User: A tyrosine lies among several arginines in the binding site of my target, a WGR domain-containing protein from Sulfuricurvum.
Target: MFGRVTILYRTLNERERYYTIQLLPNLFGESMVIRTYGSTKKVKPTGEIREIYSNQADAQHSVEVLIASKCRRGYCPKPTQQ
Starting minibinder: HLEYKYEVTDEPTGISAVIYRDGGTNYVELRLRDRSVLIQYLDPNDPDDMDQVKETVRQNYHLVPPDVQRLLDRYILNQ

Structure prediction before any mutation:
Amino acid sequence: MFGRVTILYRTLNERERYYTIQLLPNLFGESMVIRTYGSTKKVKPTGEIREIYSNQADAQHSVEVLIASKCRRGYCPKPTQQ
Amino acid sequence: HLEYKYEVTDEPTGISAVIYRDGGTNYVELRLRDRSVLIQYLDPNDPDDMDQVKETVRQNYHLVPPDVQRLLDRYILNQ
């Protein structure tokens, strides 16, 4: 679904990092999966990954696979009430 | 601005990779048959940042031909 932002966090070696995932359309009708990552202690992200798909269903599927993969690697959403 | 650029296009498939540094930012661009991937990152010496770059490259490694794999090995996966 376009516009949804998923934010995942992991602490490794006493460093907390974030990983955001967003699905957006571009001006050519393509679907972009945009991932941004960095340290939660820094203002700017340290990296960004863009994947451009011609098919929205493929892009949505890749987001689902990516979230599952990051969860297996220890990334988790933070509770919104904490 | 451009500090280095390494690239390969596999002629039979049209699949390509470009690895470059411009304006203090590092880039890996993969052009596959039905999608493209653009990675940008600031610090190649930070292992936490490079883990994300390498993970993304590994996820696509078996989708690219051997000449592209060799470029990715040389400049990204084998530090």
How do they meet?

Advisor: Every structure and binding effect here is predicted rather than measured. The binder's fourth strand pairs with a target strand, while its first helix faces the target's Tyr37 and nearby basic residues. Each round alters the binder and is compared with the best design so far, and only improvements carry forward.

User: Is the binder worse with lysine in place of Arg35?

Advisor: No, it is predicted to bind better. On the fourth strand, arginine packs against target Tyr53. Lysine keeps that contact, hydrogen-bonds to the tyrosine and forms a salt bridge with target Glu51, which may explain the gain. Lys35 carries forward.

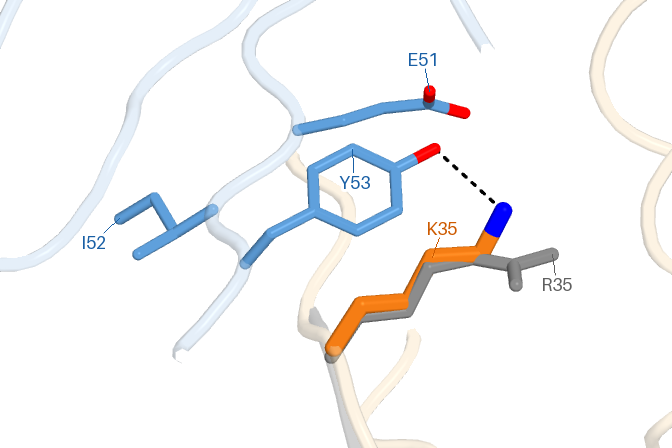
Lysine (orange) in place of Arg35 (gray), with target Glu51, Ile52 and Tyr53 (blue). The close-ups each come from a single predicted structure, whose polar contacts are dashed; the description keeps to bonds found in a majority of the models.

User: Does aspartate in place of Glu55 reduce affinity?

Advisor: No, predicted affinity holds about level. From the helix, glutamate reaches target Ser69, Lys70 and Arg73. The shorter aspartate keeps only the Arg73 salt bridge, so charge may matter more than reach.

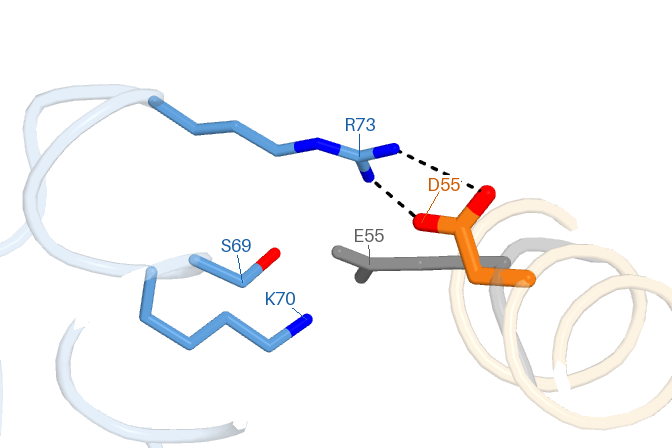
Aspartate in place of Glu55, with target Ser69, Lys70 and Arg73.

User: Is the interaction likely to be reinforced by lysine in place of Glu55?

Advisor: No, it is predicted to be greatly undermined. Both salt bridges vanish and a positive charge sits beside target Arg73, probably turning attraction into repulsion.

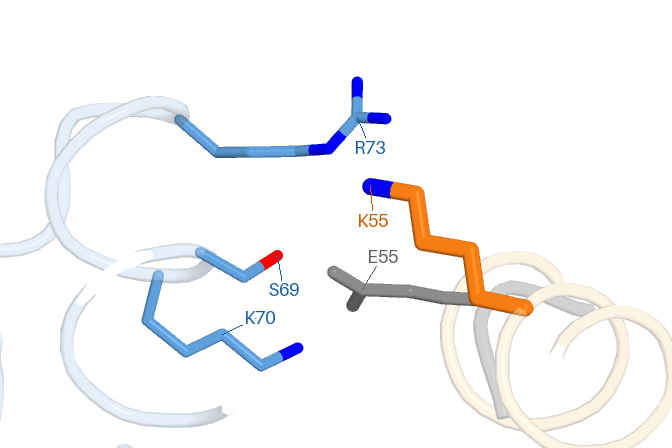
Lysine in place of Glu55, with target Ser69, Lys70 and Arg73.

User: Is binding worse with threonine in place of Asp34 and tyrosine in place of Asp51?

Advisor: No, it is modelled as about the same. Either residue at loop position 34 only grazes the target. On the helix, tyrosine trades a salt bridge with target Arg73 for a hydrogen bond and packing, perhaps an even exchange.

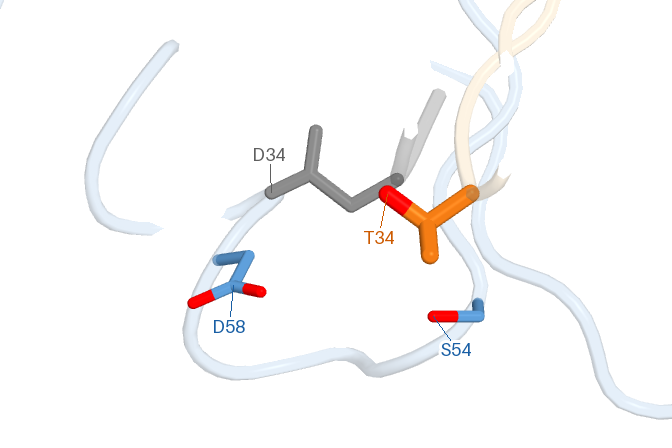
Threonine in place of Asp34, with target Ser54 and Asp58.

User: Does lysine in place of Ile39 reduce affinity?

Advisor: Yes, predicted affinity falls sharply. Isoleucine on the pairing strand rests against target Ile49, a hydrophobic contact that presumably suits a charge poorly. The variant cannot be placed reliably on the target.

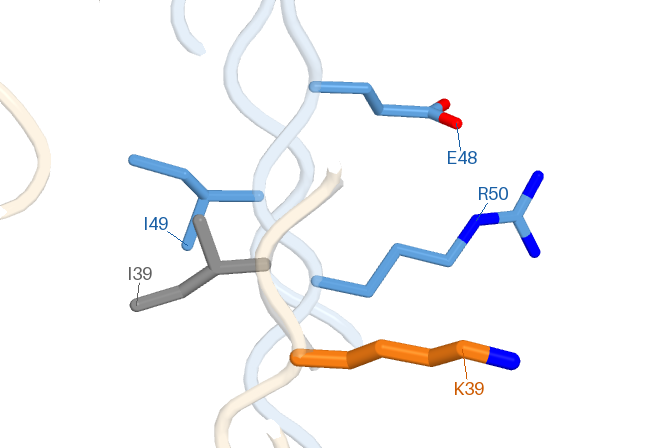
Lysine in place of Ile39, overlaid on the earlier pose, with target Glu48, Ile49 and Arg50.

User: Would serine in place of Leu42 reinforce the interaction?

Advisor: No, it is expected to undermine it. Just past the strand, leucine packs against target Thr46 and shares a backbone hydrogen bond with it. Small, polar serine makes no lasting contact and the binder shifts, suggesting that leucine anchors this end.

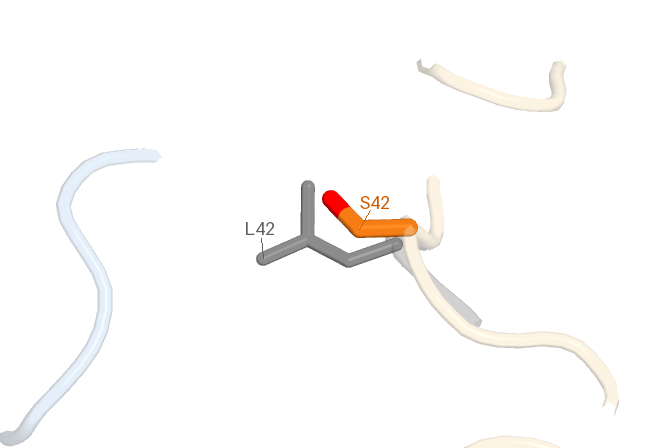
Serine in place of Leu42, with the old binder overlaid on the new pose and no target residue close enough to draw.

User: Is the binder worse with arginine in place of Lys35 and serine in place of Leu38?

Advisor: Yes, it is predicted to bind worse. Arginine keeps the contacts with target Tyr53 but loses the salt bridge to target Glu51. Serine preserves the strand's backbone bond to target Arg50. The first round makes arginine a suspect, though serine may contribute.

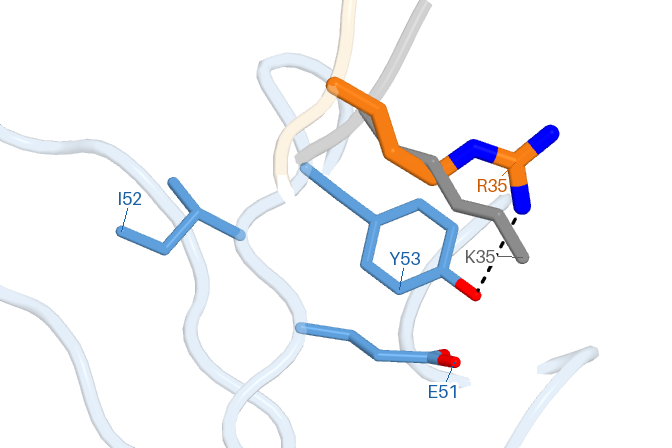
Arginine in place of Lys35, with target Glu51, Ile52 and Tyr53.

User: Does alanine in place of Leu42 lower affinity?

Advisor: Yes, the predicted affinity drops. Like serine, alanine loses hold of target Thr46, and salt bridges elsewhere disappear. Since alanine is nonpolar, lost bulk seems the shared problem.

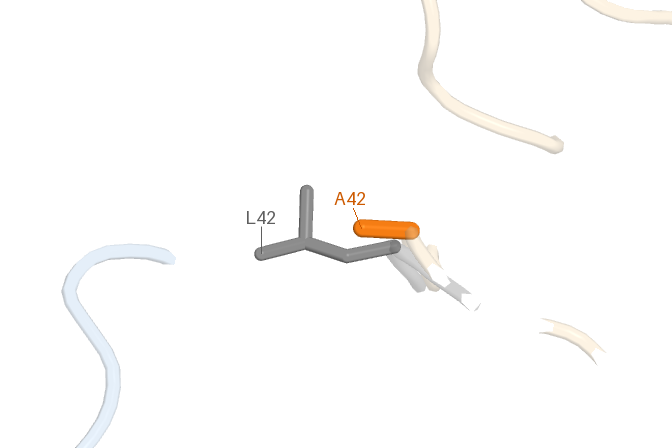
Alanine in place of Leu42, with the old binder overlaid on the new pose and no target residue close enough to draw.

User: Is the interaction likely to gain from lysine in place of Gln52?

Advisor: No, it is predicted to suffer. This helix glutamine packs against target Tyr19 and Tyr37 and hydrogen-bonds to target Lys70 and Tyr75. Lysine keeps the tyrosine contacts but loses Lys70, and its charge is probably unwelcome near target Arg10 and Arg17.

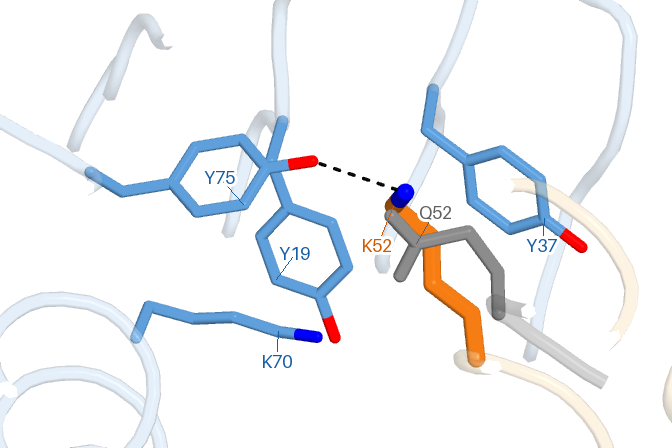
Lysine in place of Gln52, with target Tyr19, Tyr37, Lys70 and Tyr75.

User: Is binding worse with phenylalanine in place of Leu42 and lysine in place of Gln59?

Advisor: Yes, it is predicted to be far worse, and no dependable pose emerges. The ring may fit badly where leucine meets target Thr46, or lysine may be repelled by target Arg35, which the helix glutamine only brushes. This round cannot separate the two.

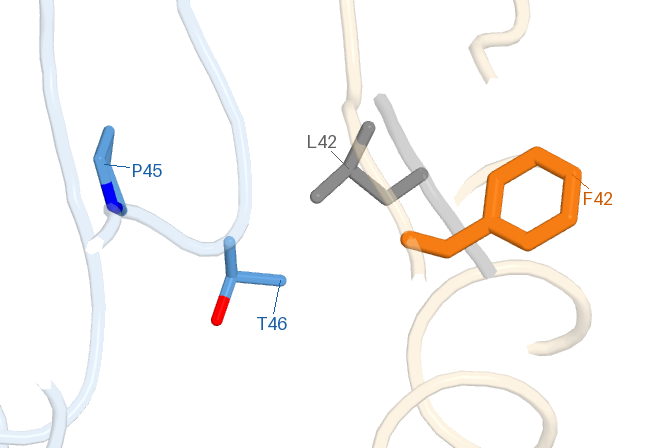
Phenylalanine in place of Leu42, with target Pro45 and Thr46.

User: Do glutamate in place of Gln40 and glutamine in place of Glu55 reduce affinity?

Advisor: Yes, they lower the predicted affinity. Strand position 40 keeps its backbone bond and packing with target Glu48, but now sets acid beside acid. At 55, the salt bridges to target Lys70 and Arg73 become hydrogen bonds. Either could be costly.

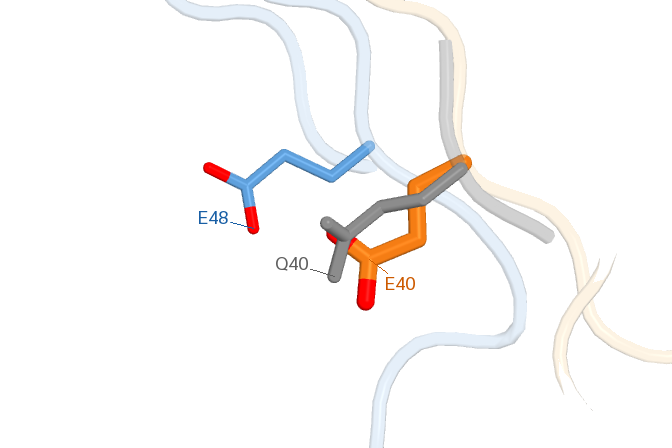
Glutamate in place of Gln40, with target Glu48.

User: Would glutamate in place of Asp51 and arginine in place of Gln59 reinforce the interaction?

Advisor: Yes, they are predicted to reinforce it. The longer acid moves its salt bridge from target Arg73 to target Arg10. Arginine sits near target Arg35, a like charge that does not explain the gain. Binder Thr56 and Asn60 also gain hydrogen bonds to target Arg35 and Glu51, respectively. Neither replacement can be credited alone, and both carry forward.

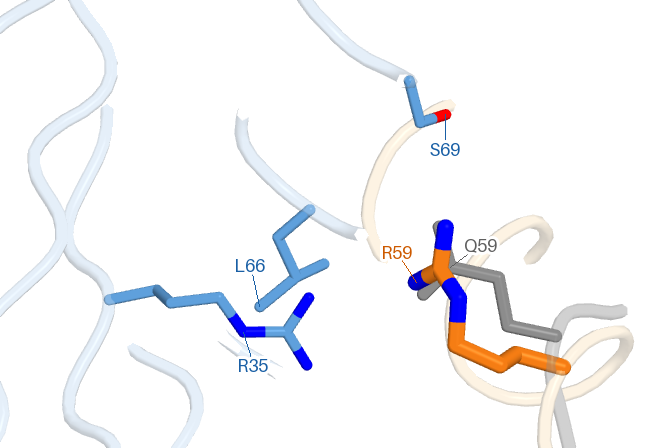
Arginine in place of Gln59, with target Arg35, Leu66 and Ser69.

User: Is the binder worse with alanine in place of Ile39 and tyrosine in place of Leu42?

Advisor: Yes, it is predicted to bind far worse. Alanine loses the packing against target Ile49, and tyrosine scarcely reaches target Thr46. The backbone bonds rearrange, suggesting that the strand slips without these hydrophobic contacts.

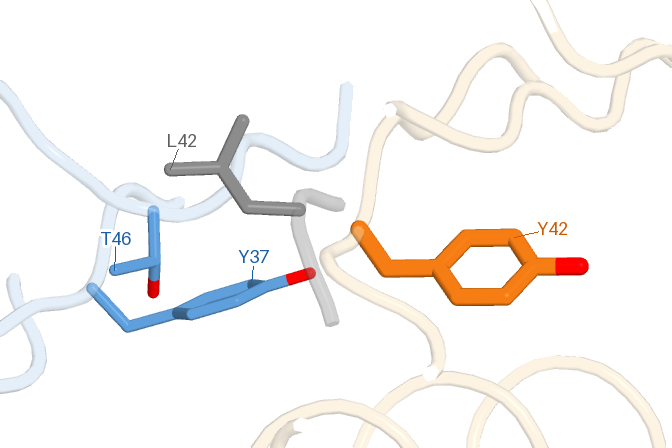
Tyrosine in place of Leu42, with target Tyr37 and Thr46 and the old binder overlaid on the new pose.

User: Do proline in place of Ile39 and glutamate in place of Asp46 reduce affinity?

Advisor: Yes, predicted affinity drops steeply. Proline, generally a poor strand residue, hardly contacts target Ile49. The loop acid switches from target Arg15 to Arg17, and binder Asp48 and Glu51 lose salt bridges. Proline is a plausible cause, but is not isolated.

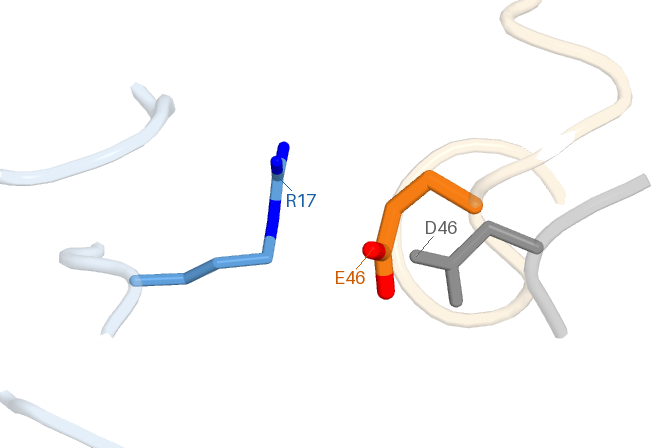
Glutamate in place of Asp46, with target Arg17 and the old binder overlaid on the new pose.

User: Is the interaction likely to be reinforced by phenylalanine in place of Asn60?

Advisor: No, it is expected to stay much as it is. This helix position trades a hydrogen bond to target Glu51 for packing against it, apparently an equal substitute.

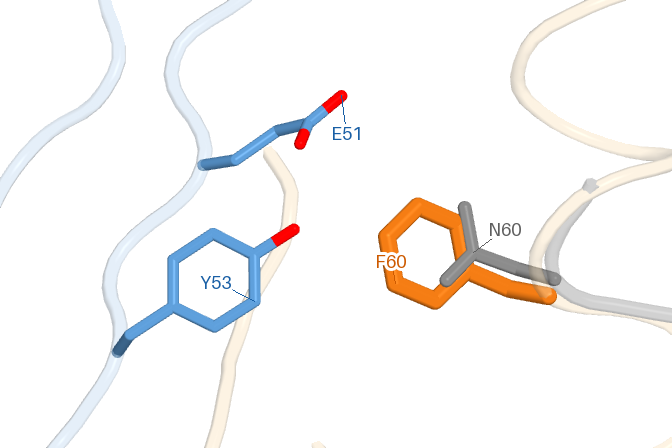
Phenylalanine in place of Asn60, with target Glu51 and Tyr53.

User: Is binding worse with leucine in place of Lys35 and phenylalanine in place of Asn60?

Advisor: No, it is predicted to be about the same. Phenylalanine again rests on target Glu51. Leucine gives up the hydrogen bond to target Tyr53 but still packs there, so a charge at 35 seems dispensable in this design.

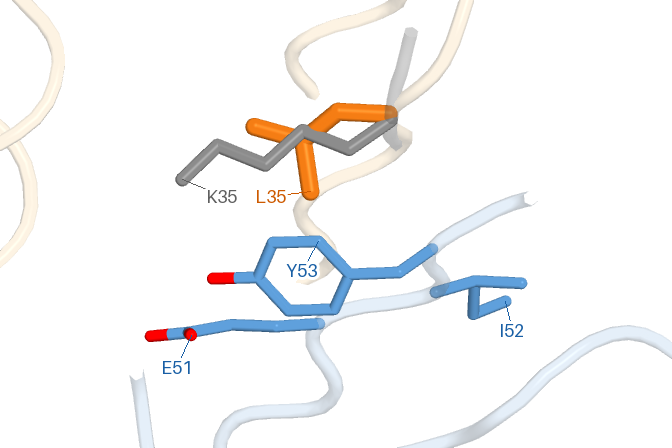
Leucine in place of Lys35, with target Glu51, Ile52 and Tyr53.

User: Do glutamine in place of Tyr41 and glutamate in place of Arg59 reduce affinity?

Advisor: No, predicted affinity is little changed. Strand position 41 only skims the target either way. Glutamate forms a salt bridge with target Arg35 but approaches target Glu51, and the binder's salt bridges to target Arg15 disappear, so the effects may cancel.

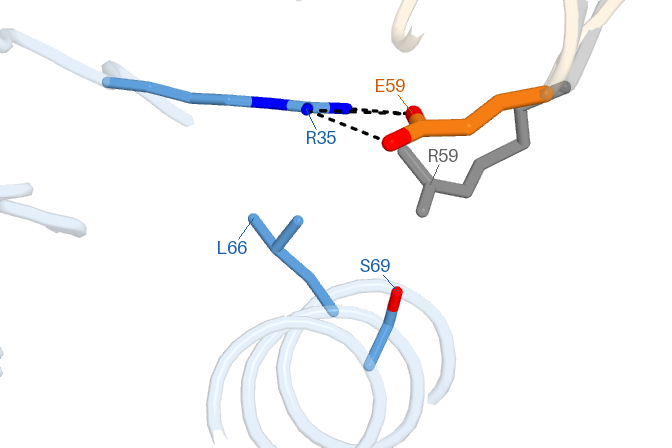
Glutamate in place of Arg59, with target Arg35, Leu66 and Ser69.

User: Which design is best overall?

Advisor: The one with Lys35, Glu51 and Arg59. It is predicted to bind far better than the start, with a confidently modelled interface.
Final sequence: HLEYKYEVTDEPTGISAVIYRDGGTNYVELRLRDKSVLIQYLDPNDPDDMEQVKETVRRNYHLVPPDVQRLLDRYILNQ

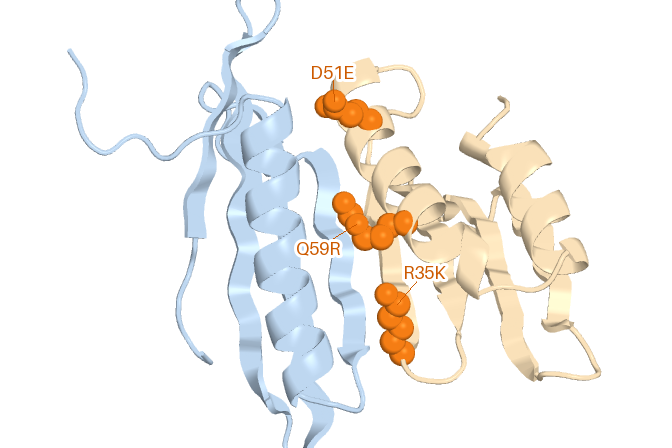
The final complex, with the target pale blue, the binder pale orange and side chains that differ from the start as orange spheres.

User: What does this target want from a binder?

Advisor: The predictions favor a strand paired along the target from Thr46 to Ser54, with binder Ile39 against target Ile49 and binder Leu42 against target Thr46. Every variant changing either hydrophobic residue fares worse. At binder position 35, beside target Tyr53, lysine is preferred to arginine, and leucine appears tolerated.

They also favor acids facing the target's basic patch: binder positions 46, 48, 49 and 51 toward Arg10, Arg15 and Arg17, and position 55 toward Lys70 and Arg73. Neutral binder Gln52 suits the target's tyrosines, while binder positions 34, 41 and 60 look more forgiving. The predictions argue against lysine at binder position 39, 52 or 55, small side chains at 42 and, less certainly, rings at 42, proline at 39 or an acid at 40.